Side-chain replacements in a minibinder against Ap4A hydrolase

The target is diadenosine tetraphosphate (Ap4A) hydrolase from Actinomycetes.

Target sequence: MTPEPCPICAKHRGDGPLVGPVLHEDRLVVASLRADGPPGYAFVETRRHVGGLEDLTPDEAAALGRTTSGLARALAAVLPVERVHTFVAGLGVDHLHQHVYVRPRGTPADVPWWPPAPSALALDASTLAVRLRAQLS

Starting binder sequence: QLSGFEQLVEIVRKYVNKDFEKVENAFRDYLRKGLVSVDEARFIVMSFSDVLTQKQEKQLMKIVDEVALEQV

Predicted starting complex, target first:
Amino acid sequence: MTPEPCPICAKHRGDGPLVGPVLHEDRLVVASLRADGPPGYAFVETRRHVGGLEDLTPDEAAALGRTTSGLARALAAVLPVERVHTFVAGLGVDHLHQHVYVRPRGTPADVPWWPPAPSALALDASTLAVRLRAQLS
Amino acid sequence: QLSGFEQLVEIVRKYVNKDFEKVENAFRDYLRKGLVSVDEARFIVMSFSDVLTQKQEKQLMKIVDEVALEQV
């Protein structure tokens, strides 16, 4: 199914605003921090306009999984992580993207997994991106 | 025929970048009328986090929490 004009496709071509610093990119996927989000909130996007998980090629599924796992490992190395959460929903933008975010160490058990728990860290996205890229390379 | 969930999703798509007050009012209306559940509304906010600012997310989550408390 050919979708409506897509902001994710556009930004991958250089034709639109980035949500924040790029953490990883290859032929199949792009990972970016969400600049105005909680520390460590990121998106992992397919390069191809894929509407849902059921439409991934095996190579795309593998790339998505490897990148998400690598990002989770990088987050756990840089931030006080209890758990890295991820989900795919696609209600806003139908170009497949995973949300990846952190449940901070010490978050009380009764705090739900969504929305992201408040963070005491005052760490800007640019600094965090440098640290995360170092872990990903 | 669209469900309450699908209707609210369409309202968010239409107004998130045009008139956010309409989005807020729709959340209140659909939640109070029982056309969407608290869990469904929370899921919609989560699913639109790719186009919402953090402030907008907090505003919508506050509405969801307010209505949830009214129903205790």

All structures and binding changes described here are computed predictions rather than experimental observations.

The first variant carries F48->D in helix 3 of the starting binder, which has no reliable placement on the target and so no assignable contacts. Against the start, it likely loses on binding. It too lacks a reliable placement, so contacts cannot explain the loss, and the start remains the running best.

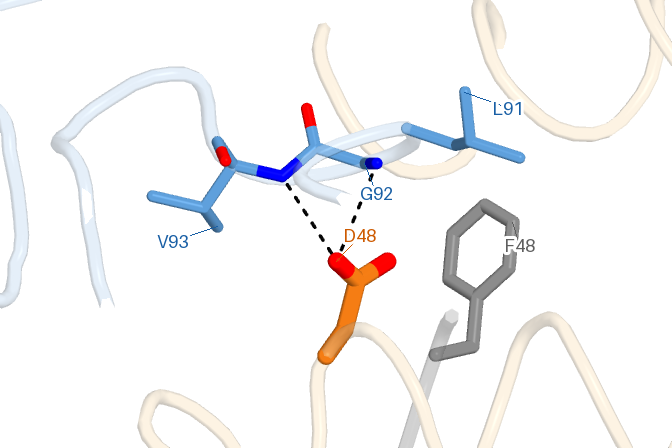
F48->D near target L91, G92 and V93, with the old side chain gray, the new one orange and target residues blue. Each close-up shows one of several predicted models, with close polar atoms joined by dashes; the text follows the consensus of the predictions, so the two can differ.

D50->I replaces an aspartate, also without assignable contacts, in the binder loop after helix 3. This replacement is predicted to help binding greatly and is carried forward. The binder now settles into a defined position, with I50 against target I8, L18, F43, V93 and H97. This largely nonpolar pocket probably favors a hydrocarbon over a carboxylate, which is costly to remove from water.

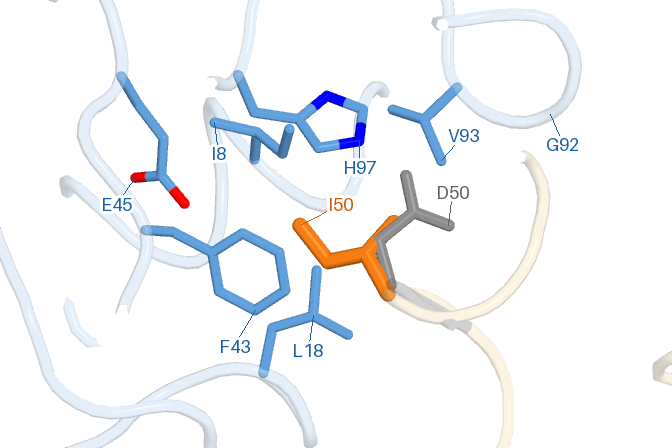
D50->I among target I8, L18, F43, V93 and H97.

I50->L exchanges the isoleucine in that pocket for its isomer. With it installed, the design is expected to be an inferior binder, so I50 stays. Leucine keeps target I8, F43 and H97 and reaches V19, but loses L18 and V93. Since size is unchanged, the position of the branch appears to matter.

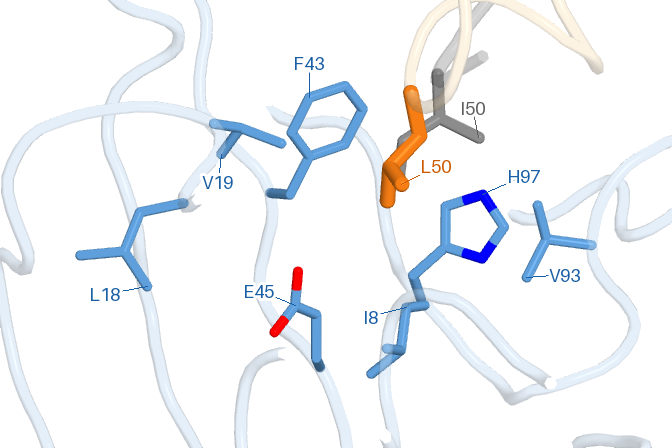
I50->L among target I8, L18, V19, F43, V93 and H97.

M46->L alters a helix 3 residue that rests on target F87, W113 and W114. Against the running best, it likely loses on binding and is dropped. Leucine retains target F87 and gains P116 but leaves both tryptophans, while binder R13 adds a hydrogen bond to the target G92 backbone. The longer, flexible methionine may fit the aromatic cluster better.

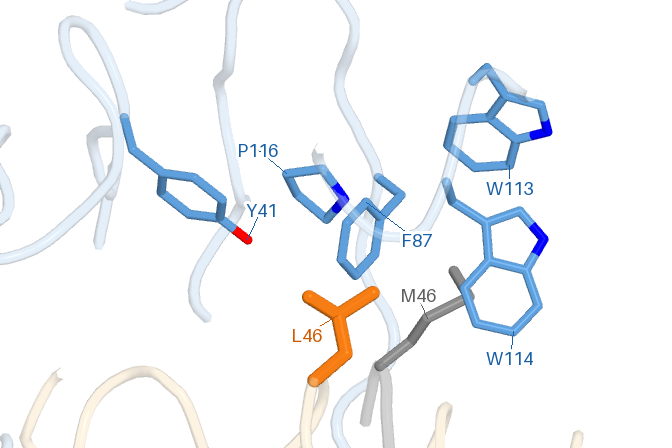
M46->L beside target F87, W113, W114 and P116.

S47->V and E57->W come together. Binder S47 touches target L91, and E57 in helix 4 forms a salt bridge with target R34 and lies against W114. The pair is predicted to hurt binding severely and is discarded. The binder no longer has a dependable placement. Losing the salt bridge is a plausible cause, but neither replacement is tested alone.

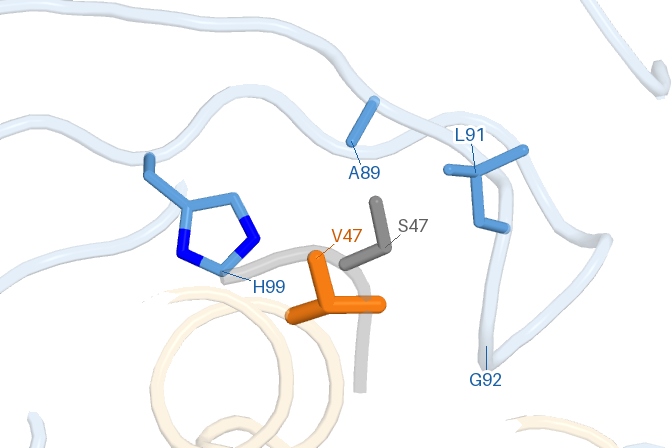
S47->V near target A89, L91, G92 and H99.

F48->V shrinks the binder side chain lying over target G92. The resulting design is expected to be a far inferior binder, and F48 stays. The model again cannot place the binder with confidence. Valine may be too short to cover this surface, and its β-branching is unfavorable in a helix.

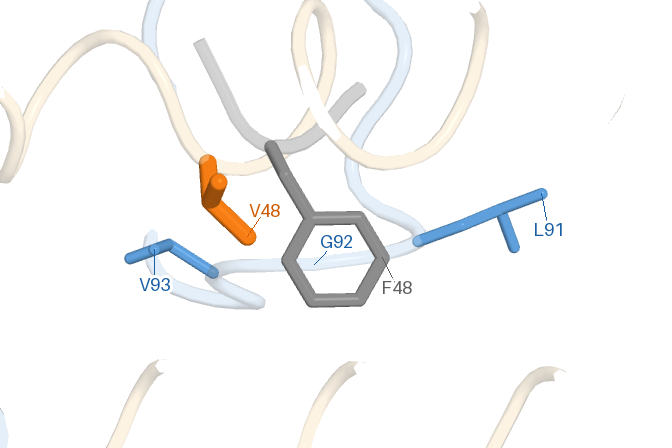
F48->V near target L91, G92 and V93.

Q54->Y changes a helix 4 residue that only grazes target D36, G37 and P38. Against the running best, it likely wins on binding and is kept. Tyrosine lies against all three and R34, suggesting that its broad ring covers this stretch better. Elsewhere, binder R13 bonds to the target G92 backbone, binder F43 replaces V45 and E57 on target W114, and binder M46 trades target W113 for P116.

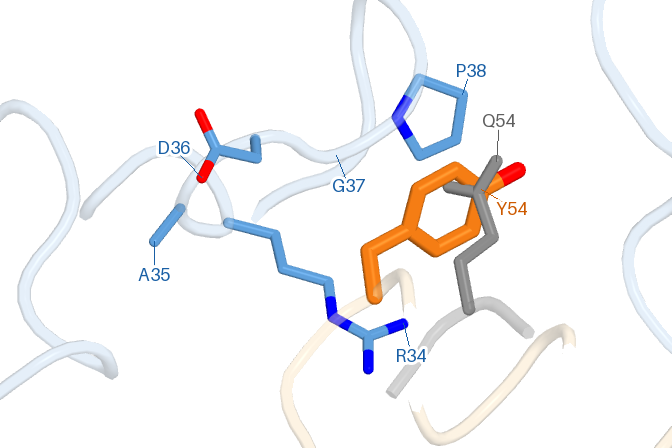
Q54->Y beside target R34, D36, G37 and P38.

E57->D shortens the binder's salt-bridge partner for target R34. In the model, this hurts binding greatly, so E57 stays. Aspartate still forms the bridge and also presses against R34, but binder Y54 loses R34, and binder F43 and M46 lose target W114 and P116, respectively. The shorter reach may force a shift that new contacts with target H99 and L18 do not repay.

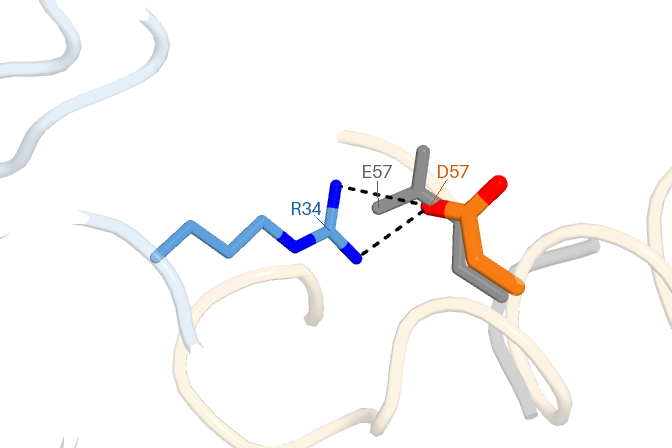
E57->D beside target R34.

I50->D returns aspartate to the loop, where isoleucine now touches target I8, F43, E45, V93 and H97. With it installed, the design is predicted to be a far inferior binder and is set aside. Aspartate hydrogen-bonds to target H97 but loses I8 and V93 and sits near the negatively charged E45. Repulsion probably compounds the lost nonpolar contact.

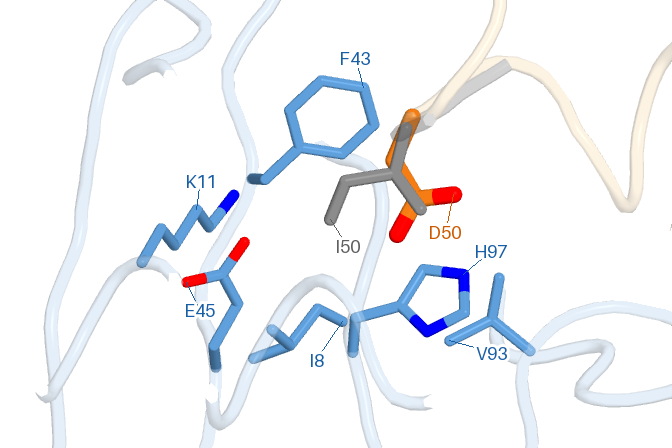
I50->D among target I8, F43, E45, V93 and H97.

I50->A trims the same pocket residue to a methyl group. Against the running best, it likely loses on binding and is not kept. Alanine reaches only target F43 and H97, and helix 3 loses contacts with target A89, W114 and P116. An underfilled pocket without a buried charge would explain the milder loss than with aspartate.

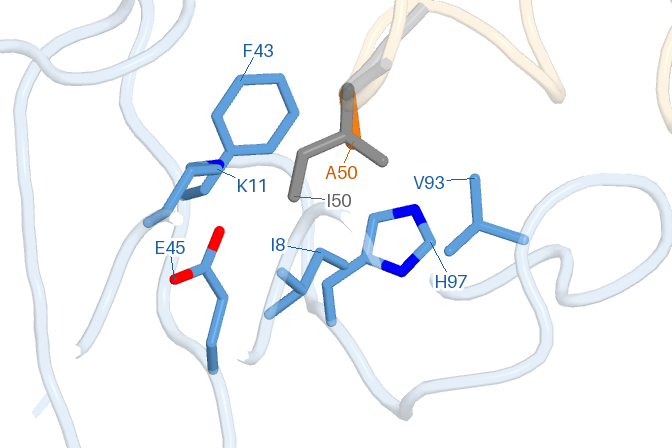
I50->A among target I8, F43, E45, V93 and H97.

N17->Q and F43->L are made together. Binder N17 in helix 1 has no persistent contact, and binder F43 in helix 3 touches target A89, L91 and W114. The pair is computed to help binding, and both are carried forward. Q17 brushes target P7 and L18, L43 retains target L91 and W114, and binder S47 regains target L91. These modest changes do not reveal which replacement is responsible.

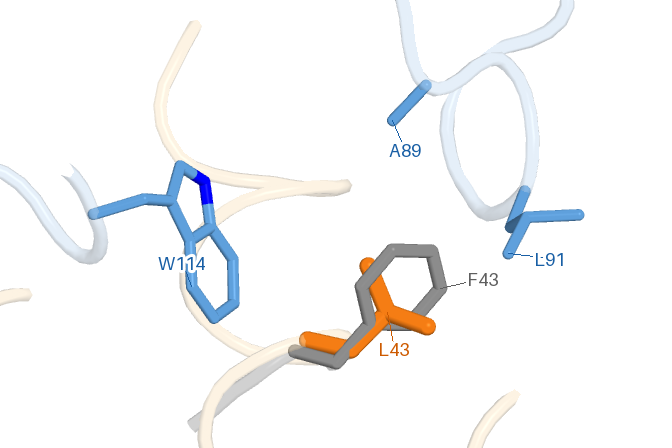
Binder F43->L beside target A89, L91 and W114.

S49->A is paired with Y54->E. The loop residue S49 hydrogen-bonds through its backbone to target R34, and Y54 covers target R34 and D36 through P38. With both installed, the design is expected to be an inferior binder, and neither is kept. A49 preserves the backbone bond, whereas E54 leaves target R34, retains G37 and P38, and forms a backbone-to-backbone bond with D36. Loss of the ring may contribute.

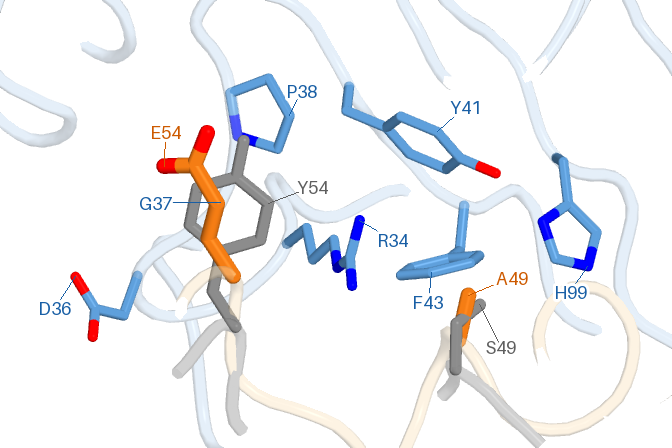
Y54->E and S49->A near target R34, D36, G37, P38 and H99.

Y54->E alone replaces the same tyrosine on that stretch. Against the running best, it likely loses on binding by a wide margin, so Y54 stays. Glutamate bonds through its backbone to target D36 but rests only on P38. It probably covers the surface poorly and brings an unwelcome charge near D36. The milder loss in the preceding variant hints that A49 partly compensates, for reasons the contacts leave unclear.

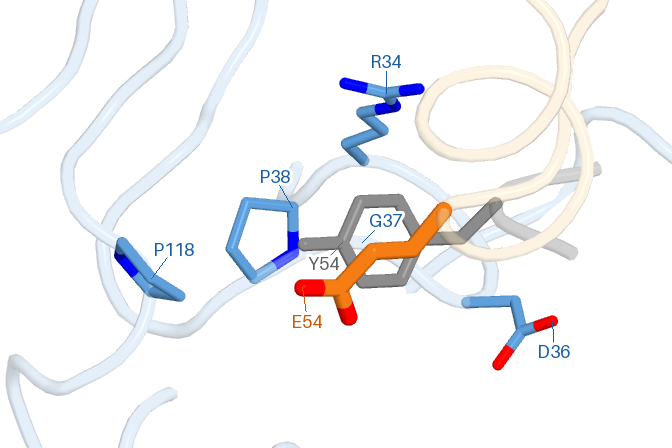
Y54->E beside target R34, D36, G37 and P38.

I50->L with Y54->E changes both the residue in the target I8 and V93 pocket and the ring beside target R34. The combination is predicted to hurt binding greatly and is dropped. L50 gains target L18 but loses E45 and V93, and E54 contacts only target D36. Both replacements were unfavorable separately, so both probably contribute.

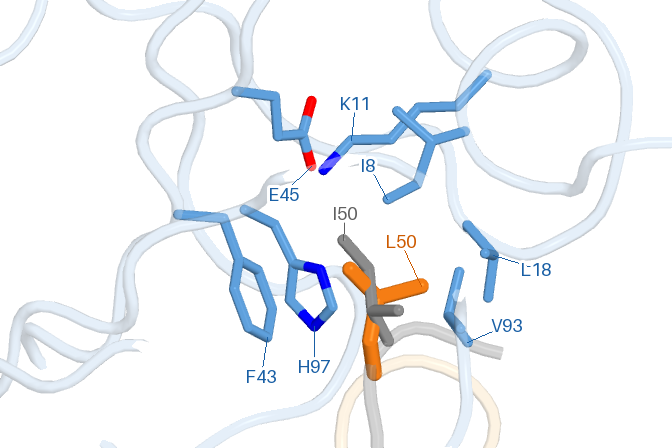
I50->L among target I8, L18, F43, E45, V93 and H97.

I50->V removes one carbon from the residue touching target I8, F43, E45, V93 and H97. The design is expected to be a roughly equivalent binder, and the running best keeps I50. Valine holds all those contacts except E45, and binder K18 gains a salt bridge with target E4. Unlike leucine, alanine and aspartate, it retains target V93, suggesting that β-branching suits this pocket.

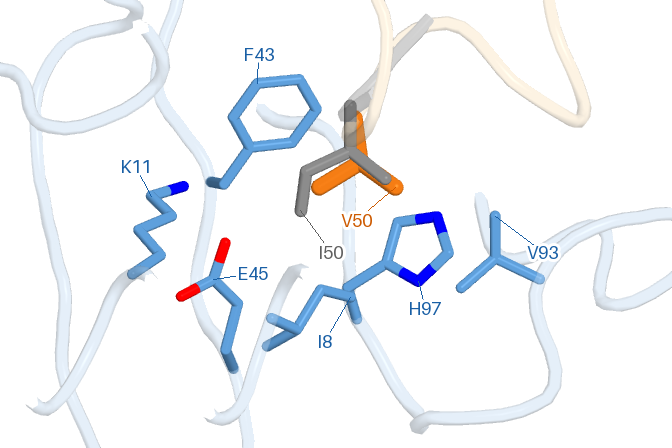
I50->V among target I8, F43, E45, V93 and H97.

R13->P accompanies S47->Q. Binder R13 in helix 1 hydrogen-bonds to the backbone of target L91 and G92, and S47 touches target L91. Against the running best, the pair likely loses on binding and is discarded. Q47 keeps L91 and bonds to its backbone, but P13 merely skims G92. Proline lacks arginine's hydrogen-bond donors and may distort the helix, although its effect is not isolated.

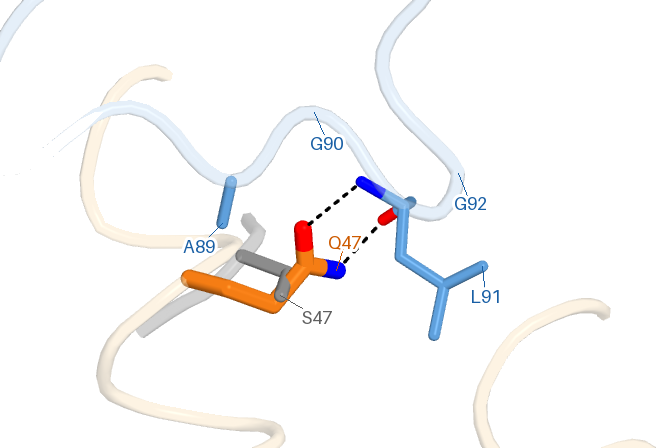
S47->Q near target A89, G90, L91 and G92.

F48->M replaces the binder ring lying on target G92 and V93. It is predicted to help binding and is kept. Methionine holds both contacts, while binder R13 settles against target G92, S47 bonds to the target L91 backbone, and T53 reaches target P17. Binder L43 and M46 lose target W114 and P116, respectively. A long, flexible nonpolar chain may supply coverage that valine and aspartate cannot, while letting its neighbors seat better than the ring does.

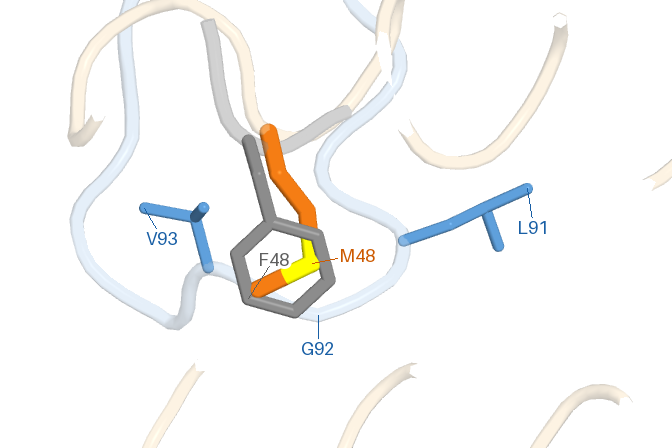
F48->M beside target L91, G92 and V93.

The overall best design carries N17->Q, F43->L, F48->M, D50->I and Q54->Y. It has a confidently modelled interface and is predicted to bind far better than the start.

Final binder sequence: QLSGFEQLVEIVRKYVQKDFEKVENAFRDYLRKGLVSVDEARLIVMSMSIVLTYKQEKQLMKIVDEVALEQV

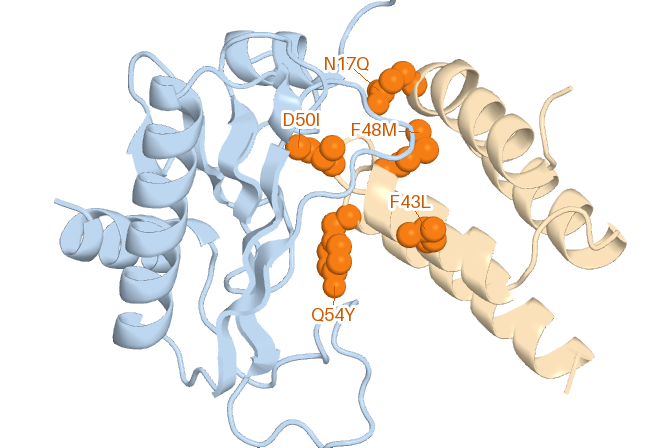
The final complex, with the target pale blue, the binder pale orange and side chains that differ from the start as orange spheres.

The predictions favor a binder anchored by a β-branched nonpolar residue at position 50, isoleucine or valine, in the pocket of target I8, F43, V93 and H97. They also favor methionine at 46 against target F87, W113 and W114, methionine at 48 over target G92 and V93, and tyrosine at 54 along target D36 through P38. Target R34 is served by glutamate at 57 and by backbone bonds from binder 49 and 52. Binder Q17 and L43 are supported only as a pair, as is retaining R13 with S47. The predictions disfavor acidic residues at 48, 50 and 54, leucine at 46 or 50, alanine at 50, valine at 48, and a shortened acid at 57.